The target was a Sel1 repeat protein from Piscirickettsiaceae.

Target sequence: MLALPLQTRASSLQAGVDAFADKDYAQAFKIFKHRSLQGDAIAQFGLAKMYRQGLGMPTDFSKALKWYQKAAQQNYAVAMSHLGEMYEQGLGVQANTETARNWYRMACSNRCSDGCRHLKRLDQTIGH

Starting nanobody, numbered sequentially along the chain: QVQLQESGGGLVQAGGSLRLSCAASGRTFIIGIMGWFRQAPGKEREFVAAIQLLDGDTKYVDSVKGRFTISRDNSKNTVYLEMNSLKPEDTAVYYCGADQSDEADLDDPENYAYWGQGTQVTVSS

Co-folded model of the target and the binder:
Amino acid sequence: MLALPLQTRASSLQAGVDAFADKDYAQAFKIFKHRSLQGDAIAQFGLAKMYRQGLGMPTDFSKALKWYQKAAQQNYAVAMSHLGEMYEQGLGVQANTETARNWYRMACSNRCSDGCRHLKRLDQTIGH
Amino acid sequence: QVQLQESGGGLVQAGGSLRLSCAASGRTFIIGIMGWFRQAPGKEREFVAAIQLLDGDTKYVDSVKGRFTISRDNSKNTVYLEMNSLKPEDTAVYYCGADQSDEADLDDPENYAYWGQGTQVTVSS
């Protein structure tokens, strides 16, 4: 009895990542949206990034924030760091530095260096 | 629990070529950064090349531009370093680093949370 190879199970997500790298944002969006609705945290992060940066669509911070939140709820650490940035800068939400700091701290604790770097920057900027 | 495994090192004559591999196991580096650093005896670890896994952007130290190429195999969770026109100065232990980051500077080793154990590359004159 032959098991399917691991690459077959990840091929549609990987196709979304490949499309994104090729800047085929229409295809990347289609794949990331489909996988995001199925609960794939990596696809949810990719979709949120596309909404935040307006890749293949107009920027939509409200949708970016919702999809980053879904990925972060699944402990996807890089999404936590992006939530921190959105709260720090007031993108789609009212700016809140303490909420941002908490998201950065959580990302750092989950081994995302973006979170650690942002947390360190905030401590230096506030002059503490 | 992420583990990185380097392979492909060895002894080669100057002008020769090697291909290093870094396979990541555990959870997902489909998004993040992966890079190669090297350390010669008595020296600090230095940046060689890195790739942003989502968008494919790359960075190289100047001394290897045109000779080394970093690439990824999207299906194998693996990055490669193709090293051509090797020089004795390229002799070092080559380390693979990885991190789940999206915005990190590719050439700063402090931005890499995970490290392999290294593979020796020796270029004889």

All structures and binding outcomes described here were computed, not measured.

The first mutant carried p.Ile30Asn + p.Gly56Ile + p.Ser101Asn + p.Tyr114Asn, and judged against the starting design, its predicted hold on the target was far looser. Binder Ile30, in CDR1, had rested against target Leu13 and Val17, while in CDR3 Ser101 had lain against target Asp114 and Tyr114 against target Arg111. The mutant could not be placed reliably. A polar amide facing leucine and valine was a plausible liability, though it could not be separated from the other mutations.

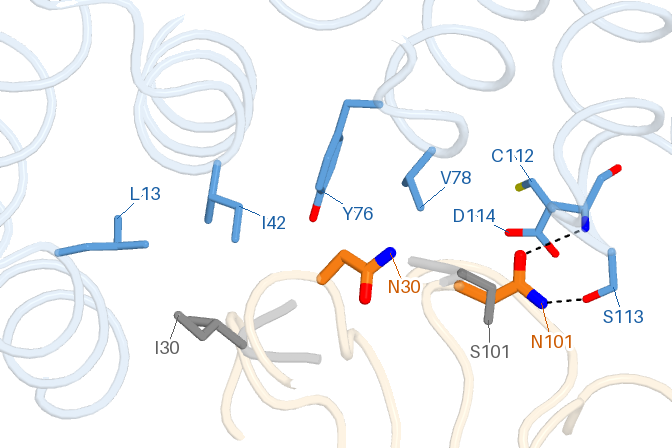
Binder p.Ser101Asn and p.Ile30Asn near target Leu13, Ile42 and Asp114, with old side chains gray, new ones orange and target residues blue. Only one of the repeated predictions is pictured each time, with dashes for its possible hydrogen bonds; the discussion ignores those that don't recur across predictions.

Swapping in p.Asp55Glu + p.Glu103Gln + p.Asn111Asp was predicted to leave the nanobody a much weaker binder. Binder Glu103 had hydrogen-bonded to target His118 while sitting near the acidic Glu85 and Asp114, and binder Asn111 had bonded through its backbone to target Ser113. No trustworthy complex emerged. Any relief from neutralizing position 103 may have been outweighed by a new acid at 111, close to the same region.

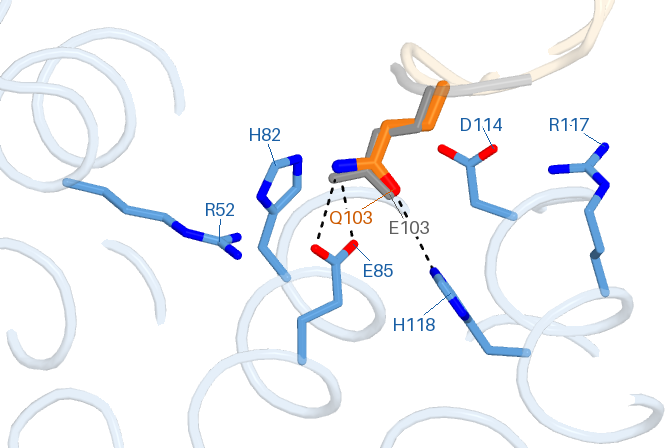
Binder p.Glu103Gln among target Glu85, Asp114, Arg117 and His118.

Relative to the running best, still the starting design, p.Ser101Arg + p.Asp102Glu + p.Tyr114Asp made a far poorer predicted binder. Binder Asp102 had been closely engaged, touching target Phe45, forming a salt bridge with Lys49 and hydrogen-bonding to His82, with its backbone bonded to target Asp114. The new geometry was uncertain, but a longer acid and a bulky neighboring arginine could each have disturbed that network.

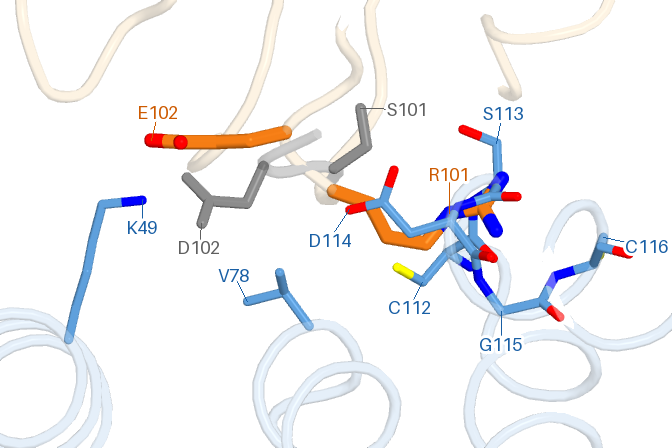
Binder p.Asp102Glu and p.Ser101Arg, overlaid on the earlier design's pose, with target Lys49, Val78 and Asp114.

The p.Ile31Val + p.Asp99Asn + p.Asp102Gly mutant looked, in the prediction, like a far worse binder than the running best. Binder Ile31 had leaned on target Ile42 and Phe45, and binder Asp99 had hydrogen-bonded to target Ser113. With no dependable structure, the explanation rested on chemistry: valine offered less hydrophobic surface, and glycine removed the carboxylate that had paired with target Lys49.

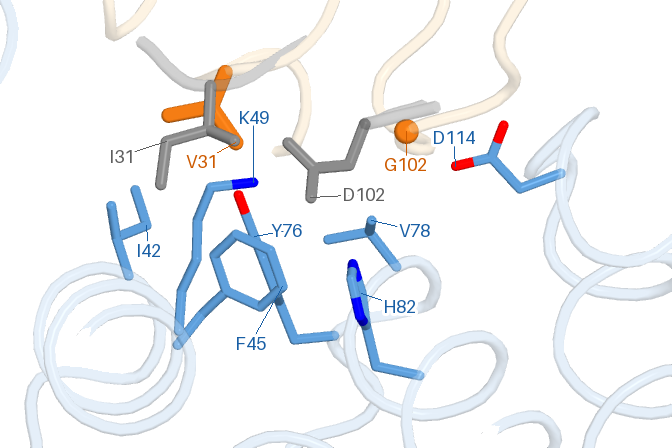
Binder p.Asp102Gly and p.Ile31Val, superposed on the earlier design's pose, with target Ile42, Phe45, Lys49 and His82.

In the computational screen, p.Ile30Leu + p.Asp55Glu + p.Gln100Leu was predicted to strengthen binding. Binder Leu30 kept target Leu13 and Val17 and also reached Gln14. In CDR2, Glu55 exchanged a contact with target Phe20 for a salt bridge to Lys49, presumably helped by its extra methylene. Binder Leu100 only grazed target Tyr76, Ala77 and Val78, but its neighbor Ser101 gained hydrogen bonds to target Ser113 and Asp114. The credit could not be divided, and all three mutations went forward in the new running best.

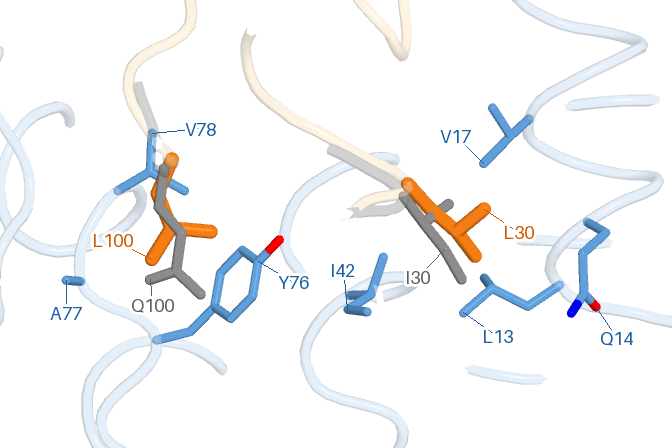
Binder p.Ile30Leu and p.Gln100Leu with target Leu13, Gln14, Val17, Tyr76 and Val78.

Following p.Ala104Ser + p.Asp105Pro + p.Ala113Asp, the modelled complex was less stable. Binder Ser104 added hydrogen bonds to target Asp114 and Arg117, and binder Pro105 settled against that arginine. However, binder Asp113 lost the backbone bond and close contact that alanine had made with target Arg111, and binder Ser101 let go of the target backbone. Those losses apparently outweighed the gains in this combination, and the mutant was set aside.

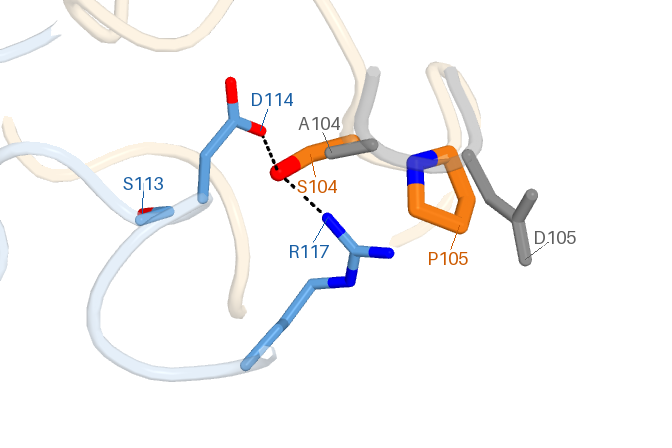
Binder p.Ala104Ser and p.Asp105Pro beside target Ser113, Asp114 and Arg117.

Judged against the running best, the p.Leu100Gly + p.Ser101Gly + p.Asn111Arg mutant had a looser predicted hold. Binder Arg111 formed a salt bridge with target Asp114 but also approached the positive target Arg117. The hydrogen bonds of binder Ser101 disappeared, as did the backbone bond from binder Ala104 to target Asp114. Consecutive glycines may also have made CDR3 too flexible.

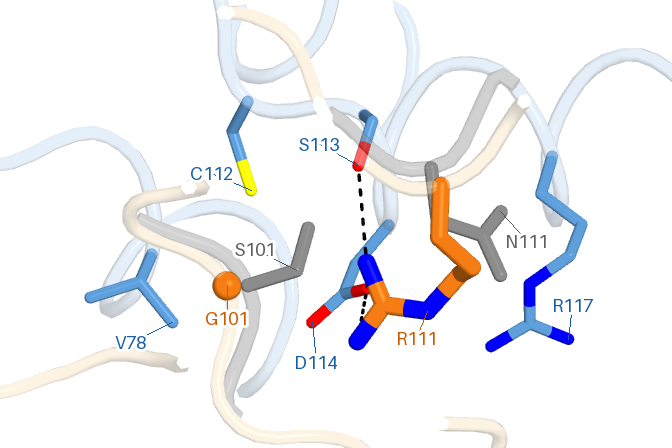
Binder p.Ser101Gly and p.Asn111Arg near target Val78, Ser113, Asp114 and Arg117.

Introducing p.Leu54Gln + p.Asp99Glu + p.Ser101Tyr left a much weaker binder in the calculation. Binder Leu54 had occupied a hydrophobic patch formed by target Val17, Phe20 and Phe32, and the small binder Ser101 had fitted against target Ser113 and Asp114. No convincing arrangement was found. Glutamine probably suited the patch poorly, and tyrosine may have been too large for the serine's space.

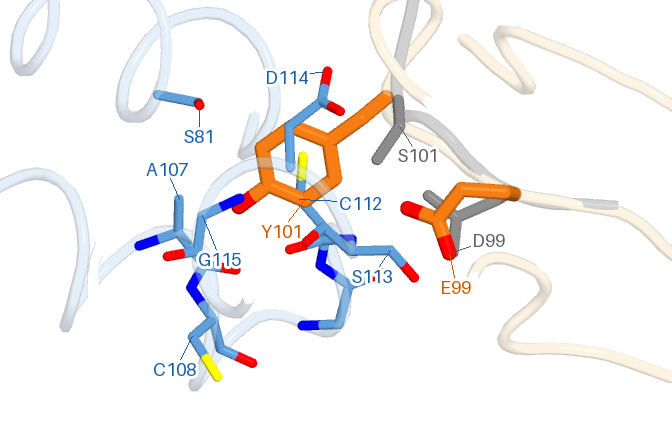
Binder p.Ser101Tyr and p.Asp99Glu, laid onto the earlier design's pose, with target Arg111, Cys112, Ser113 and Asp114.

Relative to the running best, p.Gln52Arg + p.Ala104Ser + p.Asp105Pro made a better predicted binder. Binder Ser104 hydrogen-bonded to target Ser113 and Asp114, and binder Pro105 lay against target Arg117, although binder Ser101 again lost its bonds to the target backbone. The same serine and proline had fared worse alongside p.Ala113Asp, so the accompanying mutation mattered. Binder Arg52 made no persistent target contact, leaving any contribution from it unexplained. This mutant became the running best.

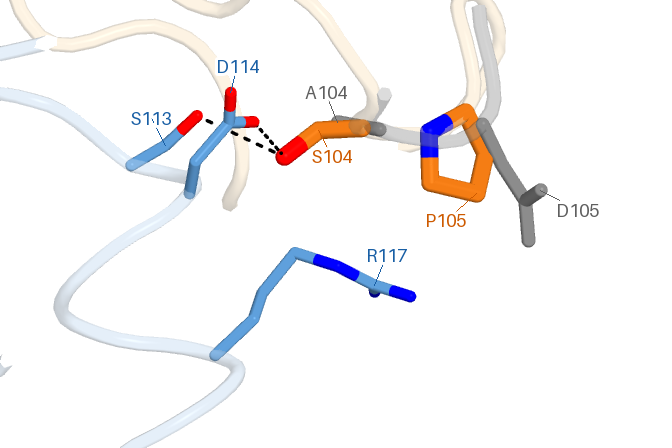
Binder p.Ala104Ser and p.Asp105Pro with target Ser113, Asp114 and Arg117.

The p.Leu53Trp + p.Glu55Ser + p.Asp99Gly + p.Ser101Asn mutant looked like a far worse binder than the running best when modelled. Its position on the target was unresolved. Serine at binder position 55 could not preserve the salt bridge to target Lys49, and glycine at 99 had no side chain to offer target Ser113, so polar anchors were probably lost in both CDR2 and CDR3.

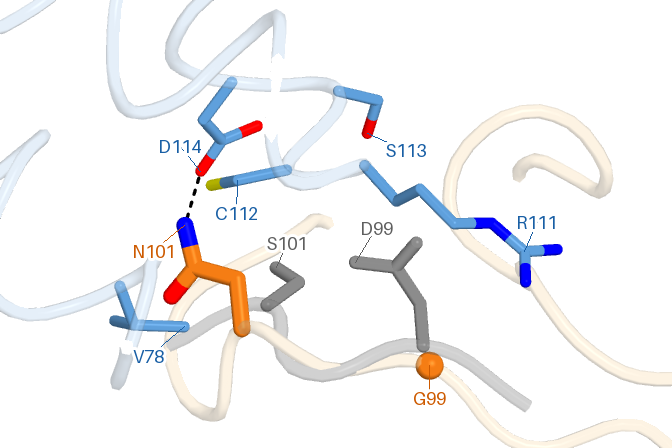
Binder p.Ser101Asn and p.Asp99Gly near target Arg111, Ser113 and Asp114.

In the screen, p.Asp99Trp + p.Asp102His + p.Glu103Asn + p.Asn111Gln was predicted to weaken binding severely. The mutations removed the CDR3 carboxylates that had engaged target Ser113, Lys49, His82 and His118, and no reliable complex remained to inspect. Histidine, mostly neutral, was unlikely to replace aspartate opposite a lysine, and tryptophan brought considerable bulk to a compact polar contact.

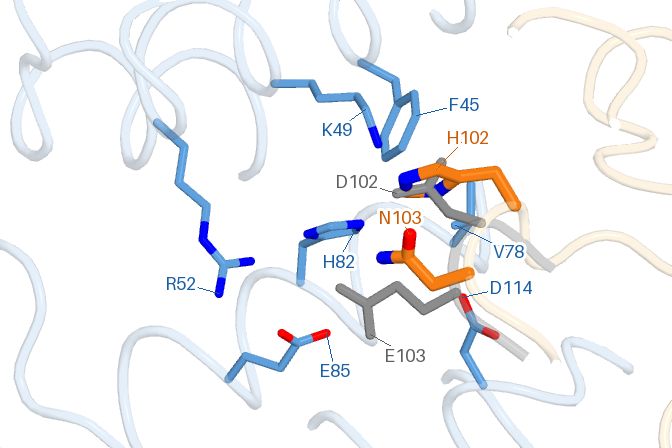
Binder p.Asp102His and p.Glu103Asn, overlaid on the earlier design's pose, with target Phe45, Lys49, His82 and Glu85.

Following p.Leu30Ile + p.Leu54Trp + p.Glu55Gln + p.Glu103Thr, the computed complex was less stable than that of the running best. Binder Trp54 spread further than leucine had, adding target Phe32, Phe45 and Gly46. Meanwhile binder Ile30 retained only target Val17, binder Gln55 gave up the salt bridge to target Lys49, and binder Thr103 bonded to target Asp114 but no longer to His118. The broader aromatic contact evidently did not compensate, although tryptophan was not tested alone.

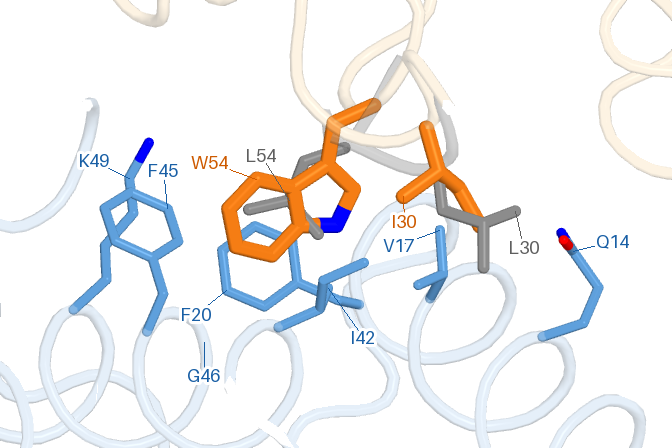
Binder p.Leu54Trp and p.Leu30Ile with target Val17, Phe20, Phe45 and Lys49.

Against the running best, the predicted hold of p.Ser101Asn + p.Ser104Tyr + p.Asn111Thr was much looser. Both binder serines had hydrogen-bonded to target Asp114, and the one at 104 also to target Ser113. Larger side chains might have kept the loop from approaching so closely, but the mutant's placement was too uncertain to confirm this.

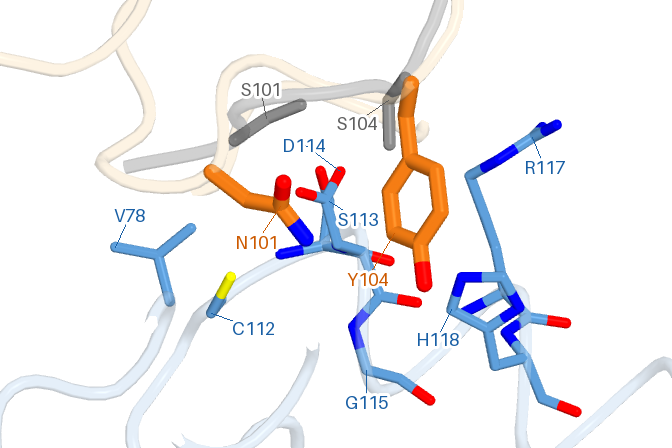
Binder p.Ser104Tyr and p.Ser101Asn, superposed on the earlier design's pose, with target Ser113, Asp114, Arg117 and His118.

Swapping in p.Asp102Gln + p.Pro105Tyr + p.Asn111Asp was expected to leave a far weaker binder. No well-defined binding mode emerged. Glutamine at binder position 102 lacked the charge to pair with target Lys49, and tyrosine replaced the rigid proline that had met target Arg117. Either could have contributed, as could the added acid at binder position 111.

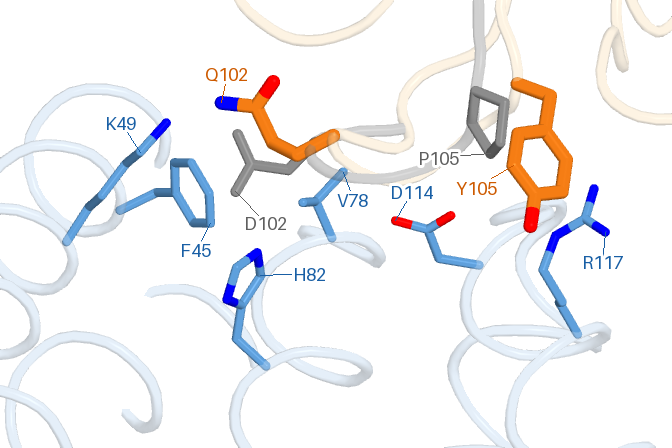
Binder p.Asp102Gln and p.Pro105Tyr near target Lys49, His82, Asp114 and Arg117.

Compared with the running best, p.Ile31Met + p.Leu54Ile + p.Ser101Gly + p.Pro105Val made a much poorer predicted binder. Binder Met31 preserved the contacts with target Ile42 and Phe45, and binder Ile54 kept target Val17 and Phe20 while losing Lys49. CDR3 changed more: Gly101 made no bond to target Asp114, Val105 left target Arg117, Glu103 lost target His118 and Ser104 lost target Ser113. Binder Asp99 and Asp102 also came near target Asp114, suggesting a shifted loop that set acid against acid.

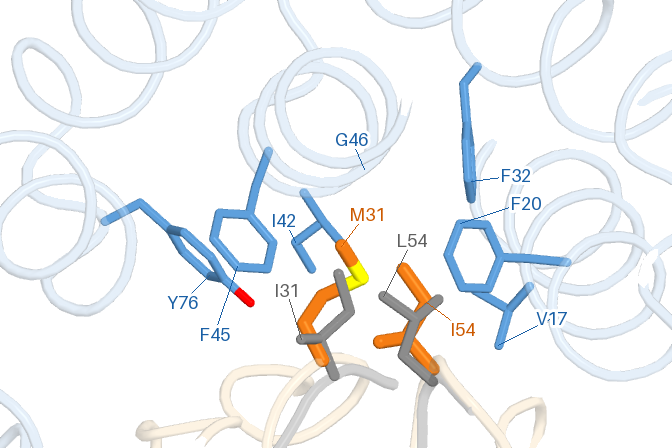
Binder p.Leu54Ile and p.Ile31Met among target Val17, Phe20, Ile42 and Phe45.

The p.Gly56Val + p.Ser101Asp + p.Pro105Ser mutant looked, by computation, like a far worse binder than the running best. Binder Gly56 had only skimmed target Ala21, whereas binder Ser101 had hydrogen-bonded to target Asp114. The mutant gave no credible structure, but replacing that hydroxyl with a carboxylate would be expected to turn attraction into repulsion.

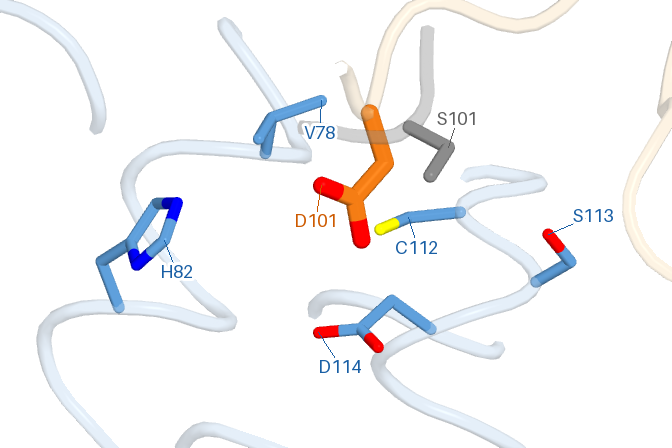
Binder p.Ser101Asp beside target Val78, His82, Ser113 and Asp114.

In the screen, p.Thr28Arg + p.Pro109Glu + p.Ala113Asp + p.Tyr114Ile was predicted to strengthen binding. Where binder Thr28 had made no lasting contact, arginine formed a salt bridge with target Asp40 and lay against Ile42, despite the nearby positive charge of target Arg35. Binder Asp113 now formed a salt bridge with target Arg111, while binder Glu109 and Ile114 stayed off the target. Removing the tyrosine may have freed that arginine for the aspartate, which had scarcely reached it in the earlier combination. Binder Ile31 and Leu100 also gained packing against target Tyr76. All four mutations were carried forward.

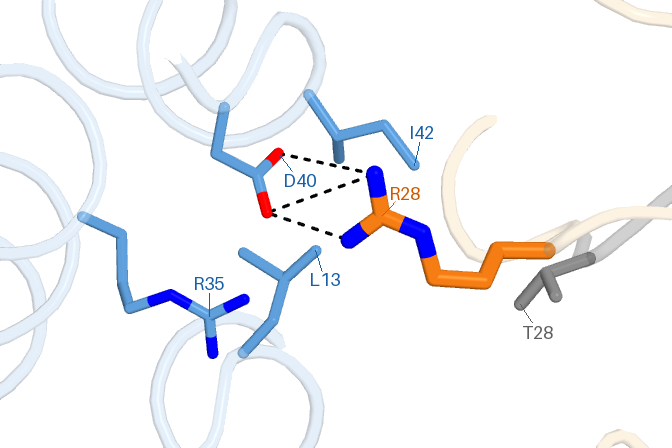
Binder p.Thr28Arg with target Leu13, Arg35, Asp40 and Ile42.

Following p.Gly56Lys + p.Asp99Lys + p.Pro105Thr, the modelled complex was far less stable. Binder Lys56 met target Ala21, and binder Glu103 gained a salt bridge to target Arg117. However, binder Lys99 lost the aspartate's hydrogen bonds to target Ser113, binder Thr105 came away from target Arg117, and framework Asn74 lost its bond to target Asp18. The new contacts seemed a poor exchange, and the running best stood.

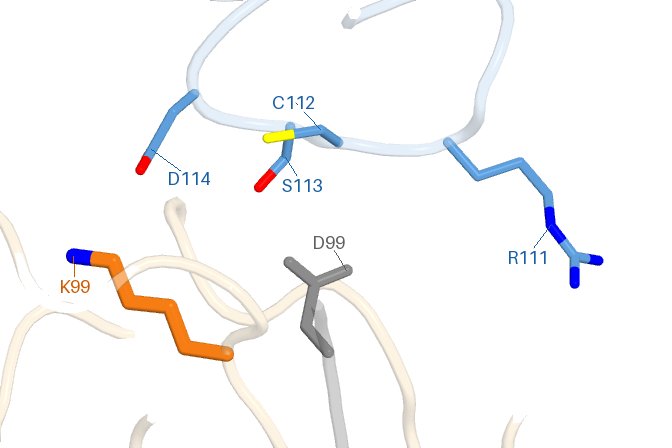
Binder p.Asp99Lys near target Arg111, Cys112, Ser113 and Asp114.

The best design overall combined p.Thr28Arg + p.Ile30Leu + p.Gln52Arg + p.Asp55Glu + p.Gln100Leu + p.Ala104Ser + p.Asp105Pro + p.Pro109Glu + p.Ala113Asp + p.Tyr114Ile. It was predicted to bind far better than the starting nanobody, with a confidently modelled interface.

Final sequence: QVQLQESGGGLVQAGGSLRLSCAASGRRFLIGIMGWFRQAPGKEREFVAAIRLLEGDTKYVDSVKGRFTISRDNSKNTVYLEMNSLKPEDTAVYYCGADLSDESPLDDEENYDIWGQGTQVTVSS

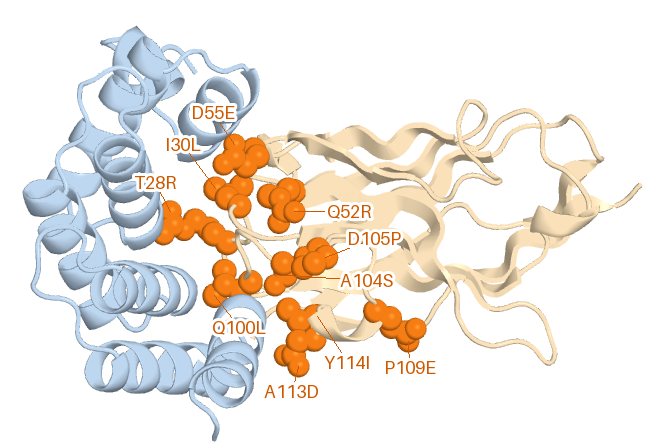
The whole final complex, with the target pale blue, the binder pale orange and side chains that differ from the start as orange spheres.

Taken together, the predictions favored hydrophobic side chains over the target's nonpolar surface: binder Leu30 against target Leu13, Ile31 against target Ile42, Phe45 and Tyr76, Leu54 against target Val17 and Phe20, and Leu100 against target Tyr76 to Val78. Around these they favored complementary charges, with binder Glu55 and Asp102 sharing target Lys49, binder Arg28 reaching target Asp40, and binder Asp113 pairing with target Arg111, the last seen only with binder Tyr114 replaced.

Along target Ser113 to His118, the favored CDR3 had a short acid at 99, small hydroxyl side chains at 101 and 104, glutamate at 103 and proline at 105, supported by backbone hydrogen bonds from binder residues 102 to 104 and Asn111. Every mutant that replaced binder Asp99, Ser101, Asp102, Glu103 or Asn111 fared worse, although mutations always came in groups and no single one was proved responsible. The predictions argued against crowding or loosening this loop, putting polar amides at binder positions 30 and 54, adding an acid directly opposite target Asp114, or giving up the salt bridges to target Lys49.